Researcher: The target is a bacterial protein containing a secretion system C-terminal sorting domain, and this may be just one domain of it: MHLTLMDAVGVSDENINPSNYKLYAPYPNPFNPITTIQYQLPERSNVSISIYDMNGRFVKNLINNTQNAGLRSIQWDATNHKALNVTAGVYLYKIEAGTFIDTKKMVLLK

The starting design is an 84-residue minibinder: DDDDADDAAVVAGMRAAIREVREENPEDTDVQNAVMTLRIQLAALEALPPSERRRTVRRQIRIYEGVNEPDTPIILSVLRKALQ

Co-folded model of the target and the binder:
Amino acid sequence: MHLTLMDAVGVSDENINPSNYKLYAPYPNPFNPITTIQYQLPERSNVSISIYDMNGRFVKNLINNTQNAGLRSIQWDATNHKALNVTAGVYLYKIEAGTFIDTKKMVLLK
Amino acid sequence: DDDDADDAAVVAGMRAAIREVREENPEDTDVQNAVMTLRIQLAALEALPPSERRRTVRRQIRIYEGVNEPDTPIILSVLRKALQ
């Protein structure tokens, strides 16, 4: 008999790891001044999440480390890499997790 | 492209394209999200010197071509019309 991942971790609970990478829309959006960026990892991955402004300029790296599989989240408080508040407007957040790359937008209100 | 009238027309063209998209499908959630984003982009564009507006719109098009969201095709359509 061939054991599956479901046999090892139990088939009836919410501990099952996601089957794919995904970057979710942030919540809230629009936001002032805190939003949550949610993403999912199907496997242990080196994850980087970076914020850019609407002109493509770098604002801040939120995370750059190895993370286990699962549903993950991180907050952005509308500060740049020098911990200064940024202006209201459109911002981009980009995830790089292994070979997975995705970019979404969010709206900061003041 | 190098004409003051062309540069000034970018804002007017973008405003008109936003109105057209909003009026055609006002209840569509993707349209609503695109219009919210575009109004912010328009205000930022209005704050720039006219001579920088076309270049900024071209940069915004390149940026949005990399964004994976349902309202992005609508945003791109409006930005491209603003350059016509």

How does it sit?

Modeller: Binder helix 2 lies against target Pro30, Met54, Gly89, Val90, Lys105 and Val107, and helix 3 against Met54, Asn55, Leu92 and Lys105. The following binder loop runs along the target strand at Thr103 to Lys105, and helix 4 also meets Lys105. All structures and binding changes here are computed predictions, not laboratory measurements.

Researcher: Binder Asp71, in helix 4, forms a salt bridge with target Lys105. Does D71A compromise predicted recognition?

Modeller: Yes, severely. No reliable pose emerges, probably because alanine removes the charge that pairs with the lysine.

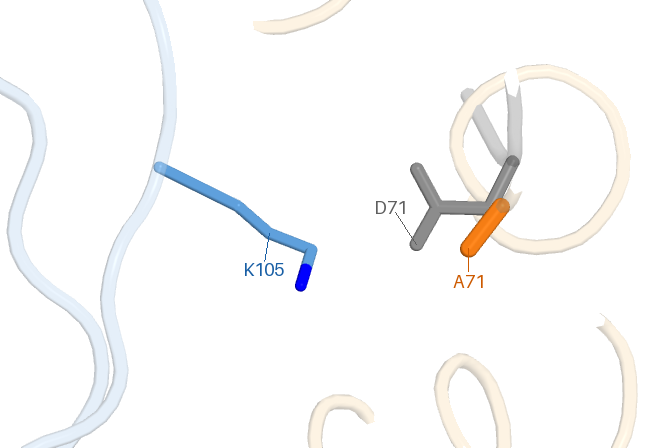
D71A beside target Lys105, with the old side chain gray, the new one orange and target residues blue. In every panel, a dashed line is a polar contact in that particular model; the discussion ignores those that don't recur across predictions.

Researcher: Does D71E, which keeps that charge, push predicted affinity up or down?

Modeller: Far down, again without a dependable pose. Glutamate is one carbon longer, so the placement of the charge seems to matter.

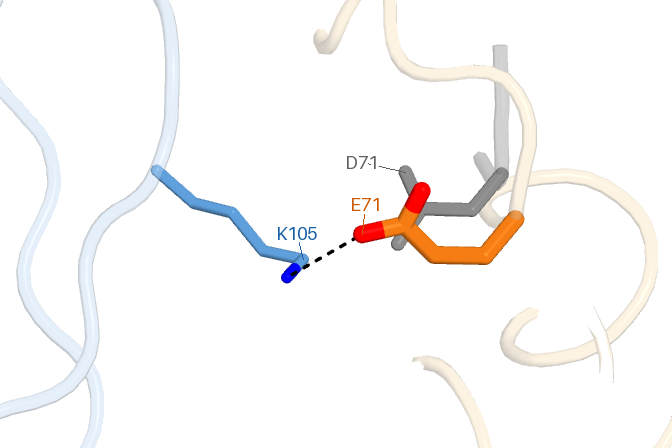
D71E beside target Lys105.

Researcher: Binder Arg59, in helix 3, rests against target Asn55. Is the R59L mutant predicted to bind more tightly?

Modeller: No, modelled binding is essentially unchanged, so arginine stays. Leucine also touches Asn55, suggesting that this contact needs no charge.

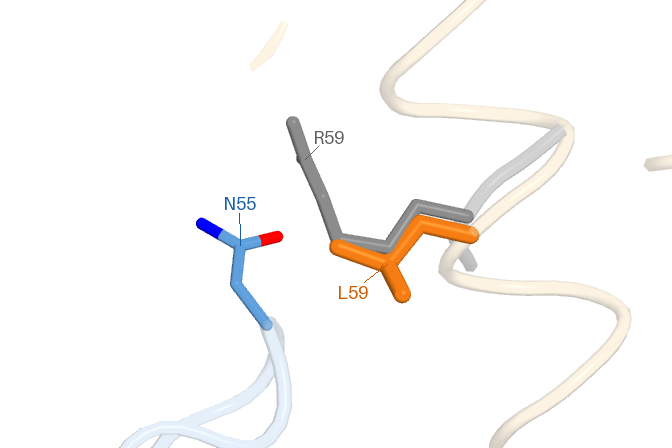
R59L beside target Asn55.

Researcher: If we replace the salt-bridging aspartate with its amide, D71N, should we expect improvement?

Modeller: No, expect a steep decline. The binder cannot be placed with confidence. Asparagine has aspartate's size but is neutral, so both charge and length appear necessary.

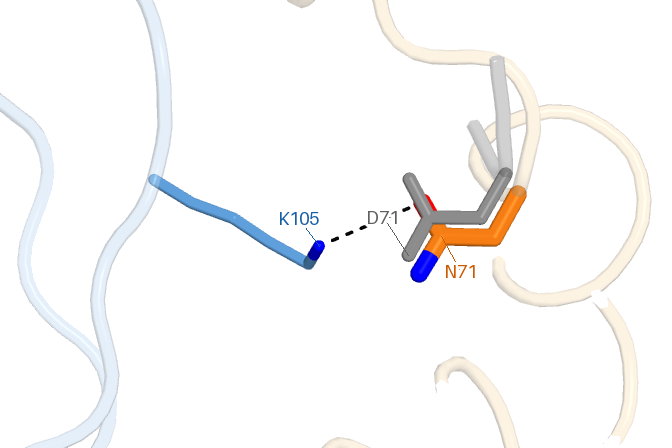
D71N beside target Lys105.

Researcher: Binder Tyr64, in helix 3, contacts target Lys105. Does Y64F compromise recognition?

Modeller: No, predicted recognition improves greatly, making this the best design so far. Phe64 lies against target Met54 instead. Binder Ile40 gains contact with Met54 as Gln41 loses it, and binder Ile63 leaves target Leu92. Losing the hydroxyl plausibly lets the ring settle on a nonpolar surface.

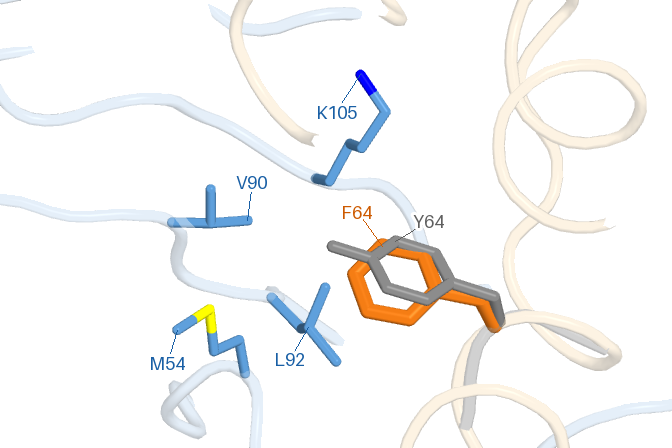
Y64F, with the old binder laid onto the new pose, near target Met54, Val90, Leu92 and Lys105.

Researcher: In that design, Gln60 of binder helix 3 hydrogen-bonds to target Asn55. Which way does Q60I move affinity?

Modeller: Sharply down, by prediction, with no trustworthy pose. Isolucine's side chain cannot make that bond, and its branching near the backbone may fit poorly here.

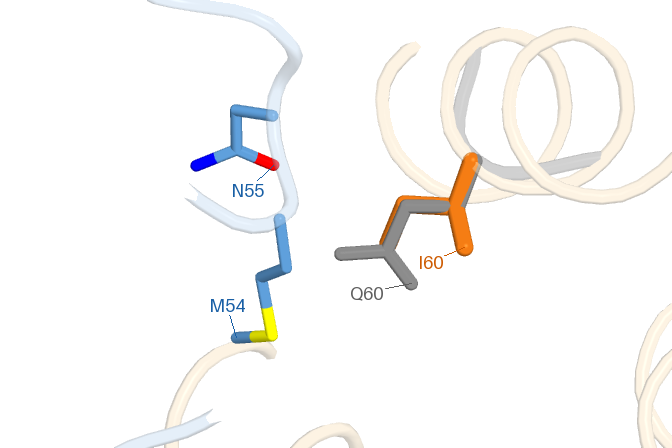
The Q60I mutant laid onto the earlier design's pose, near target Met54 and Asn55.

Researcher: Does Q60W, replacing the same glutamine, bind more tightly than the best design so far?

Modeller: Yes, it is predicted to, and we carry it forward. Trp60 leans on target Met54, while binder Arg59 now hydrogen-bonds to Asn55. Binder Ile40 trades target Met54 and Gly89 for Val107. The broad ring probably covers the methionine well.

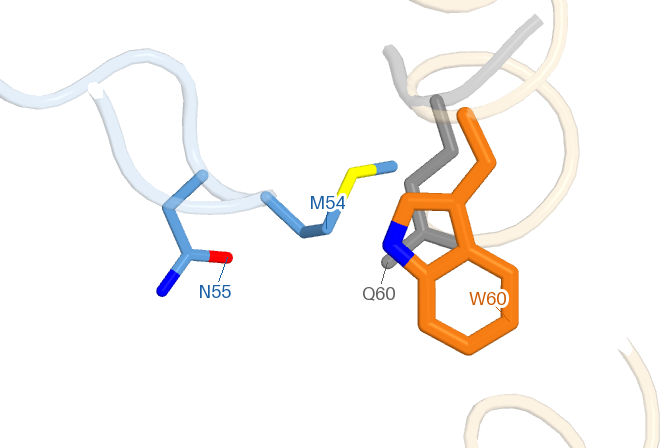
Q60W near target Met54 and Asn55.

Researcher: Binder Ala44, in helix 2, has no consistent target contact. Should we expect A44K to help?

Modeller: No, expect no meaningful change, so alanine stays. Lysine hydrogen-bonds to the backbone of target Ala88, but perhaps gains little over bonding to water.

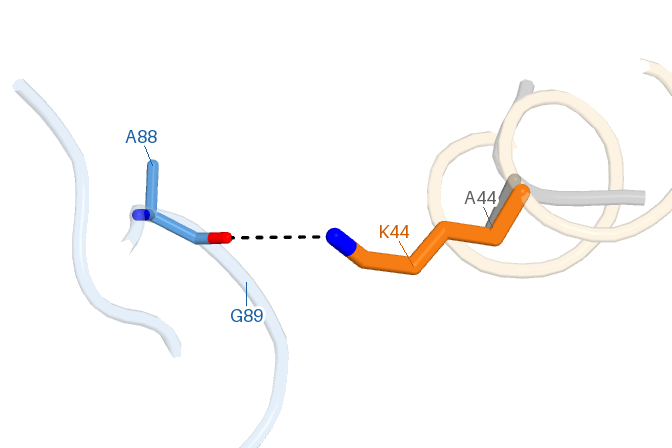
A44K near target Ala88 and Gly89.

Researcher: Asn68, in the binder loop, hydrogen-bonds to target Asp102 and, through its backbone, to Thr103 and Lys104. Does N68H compromise recognition?

Modeller: No, predicted recognition is unaffected, and the substitution is not kept. Histidine only grazes Thr103 and Lys104. The contacts don't explain why losing those bonds costs so little.

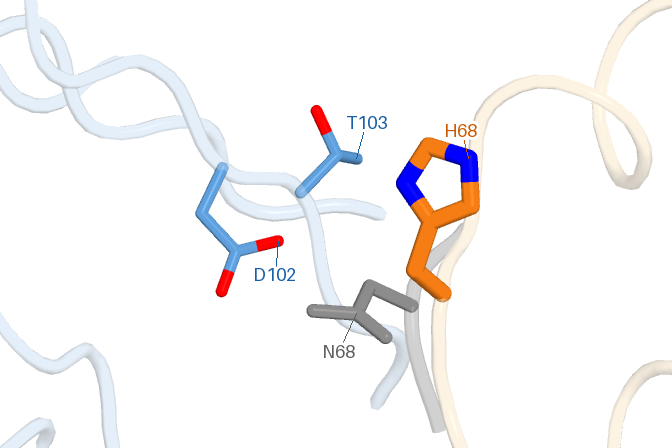
N68H near target Asp102 and Thr103.

Researcher: Its loop neighbour Glu69 touches target Lys104, forms a salt bridge with Lys105 and hydrogen-bonds to that residue's backbone. Does E69A push affinity up or down?

Modeller: Neither direction, the prediction suggests, so glutamate stays. Alanine just brushes Lys105, but binder Thr37 gains a hydrogen bond to that lysine and binder Val67 comes against it, which may compensate.

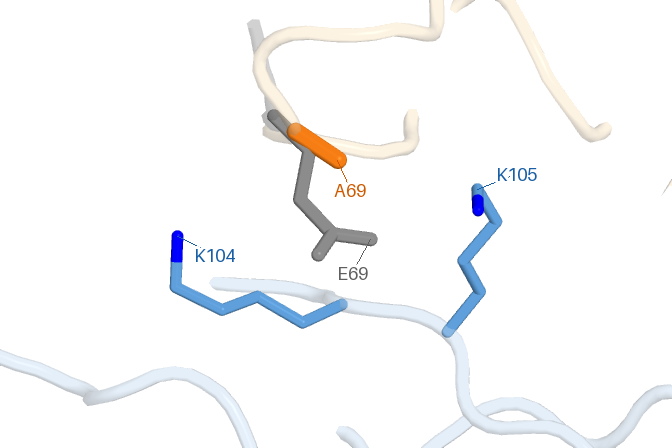
E69A near target Lys104 and Lys105.

Researcher: Binder Asp71 still pairs with target Lys105. Does the D71Q mutant bind more tightly?

Modeller: No, predicted binding is weaker. Glutamine touches Lys105 without a salt bridge, again pointing to a need for aspartate's charge.

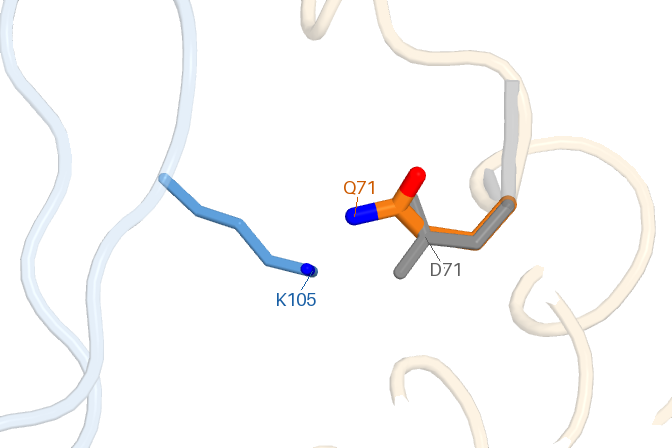
D71Q beside target Lys105.

Researcher: Binder Thr72, in helix 4, hardly reaches target Lys105. If we introduce T72I, should we expect improvement?

Modeller: Yes, improvement is expected, and it joins Y64F+Q60W. Ile72 rests against Lys105, probably suiting the lysine's hydrocarbon stem. Binder Thr37 hydrogen-bonds to that lysine, binder Ile40 returns to target Met54 and Gly89, and binder Arg59 loses its bond to Asn55.

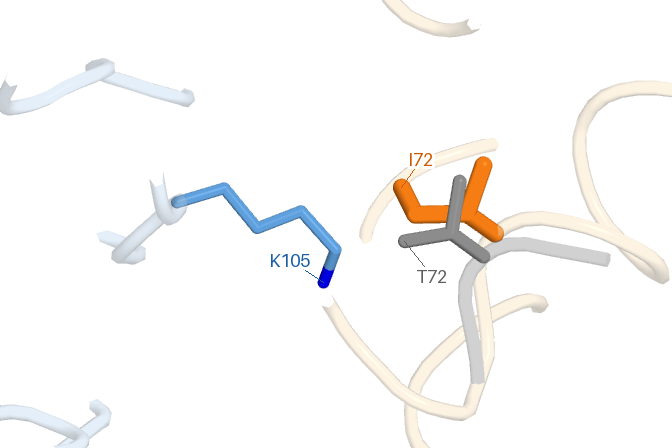
T72I beside target Lys105.

Researcher: Binder Trp60 now both touches target Met54 and hydrogen-bonds to Asn55. Does W60N compromise recognition?

Modeller: Yes, predicted recognition suffers. Asparagine still meets Met54 but loses the bond to Asn55, which binder Arg59 takes up. The smaller side chain likely covers less of the methionine.

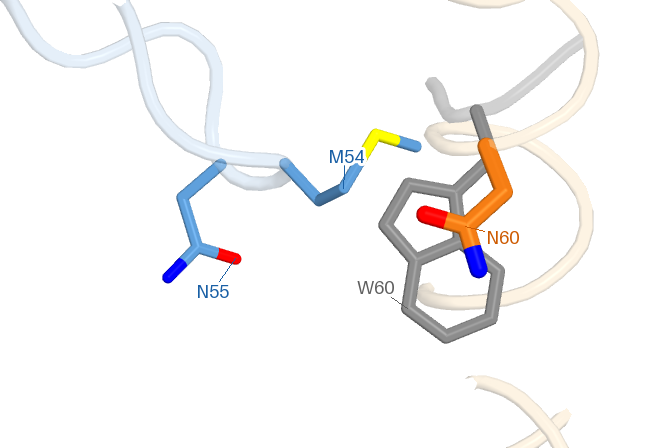
W60N near target Met54 and Asn55.

Researcher: Binder Ile63, in helix 3, sits against target Asn55. Does I63V raise or lower predicted affinity?

Modeller: Neither, it seems, so isoleucine stays. Valine meets target Gly56 instead, and binder Phe64 gains contact with target Val90. Slight repacking may absorb the loss of one carbon.

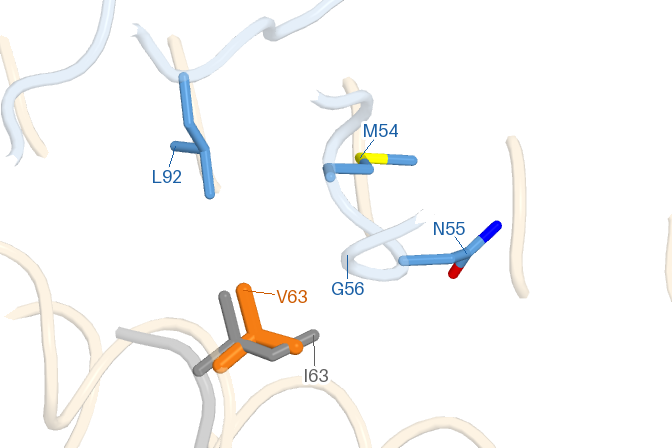
I63V near target Met54, Asn55, Gly56 and Leu92.

Researcher: Val67, in the binder loop, nestles against target Leu92, Thr103 and Lys104. Does V67N bind more tightly than the best design so far?

Modeller: No, computed binding is far weaker. Asparagine only skims Thr103, Lys104 and Lys105, and binder Ile40 and Gln41 lose target Met54. A polar amide probably suits the greasy surface around Leu92 poorly.

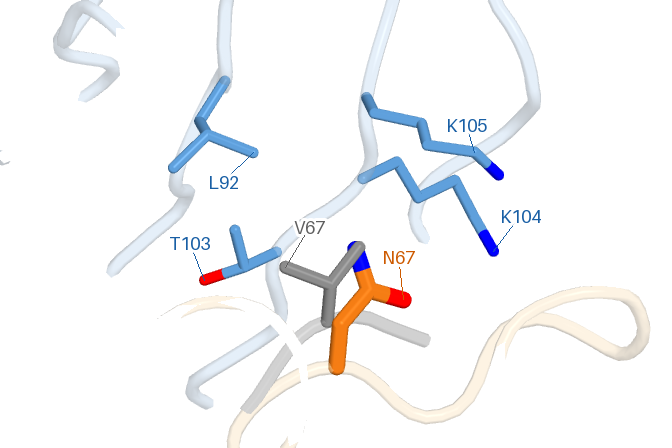
V67N near target Leu92, Thr103, Lys104 and Lys105.

Researcher: Binder Ile72 lies against target Lys105. Should we expect I72F to improve things?

Modeller: No, expect a large decline. Phenylalanine finds no lasting target contact, and binder Asn68 loses its packing against target Asp102. The ring may be too bulky, so shape seems to count as well as hydrophobicity.

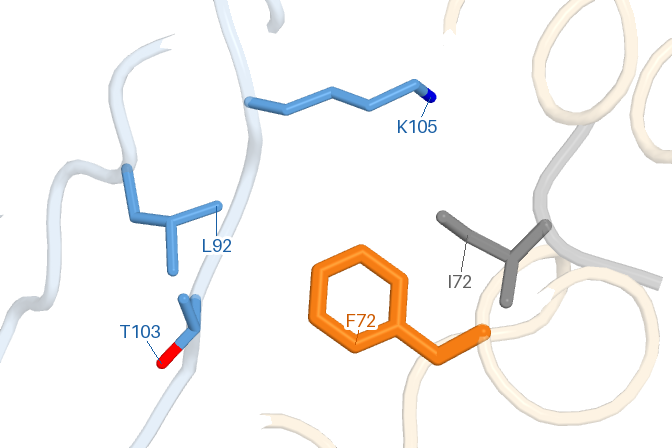
I72F near target Leu92, Thr103 and Lys105.

Researcher: Which design is best overall?

Modeller: Y64F+Q60W+T72I, which has a confidently modelled interface and is predicted to bind far better than the start. Its sequence is: DDDDADDAAVVAGMRAAIREVREENPEDTDVQNAVMTLRIQLAALEALPPSERRRTVRRWIRIFEGVNEPDIPIILSVLRKALQ

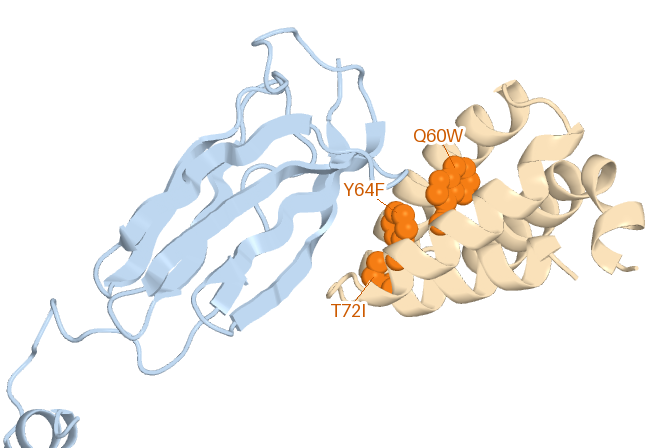
The whole final complex, with the target pale blue, the binder pale orange and the side chains of Y64F+Q60W+T72I as orange spheres.

Researcher: What does this target want from a binder?

Modeller: The predictions favor a short acidic side chain and compact nonpolar packing at target Lys105, supplied by binder Asp71 and Ile72. Against target Met54 they favor aromatic rings, tryptophan at binder position 60 and phenylalanine at 64. Beside target Leu92 they favor the small, nonpolar Val67. Binder Met36, Thr37, Ile40, Gln41 and Ile75 also line the interface, but their preferences are untested.

On the binder, the predictions argue against neutralizing or lengthening Asp71, placing isoleucine or asparagine at 60, restoring the hydroxyl at 64, or putting asparagine at 67 or phenylalanine at 72. Positions 44, 59, 63, 68 and 69 each tolerate the one substitution tried, so adding or removing a hydrogen bond need not change predicted binding.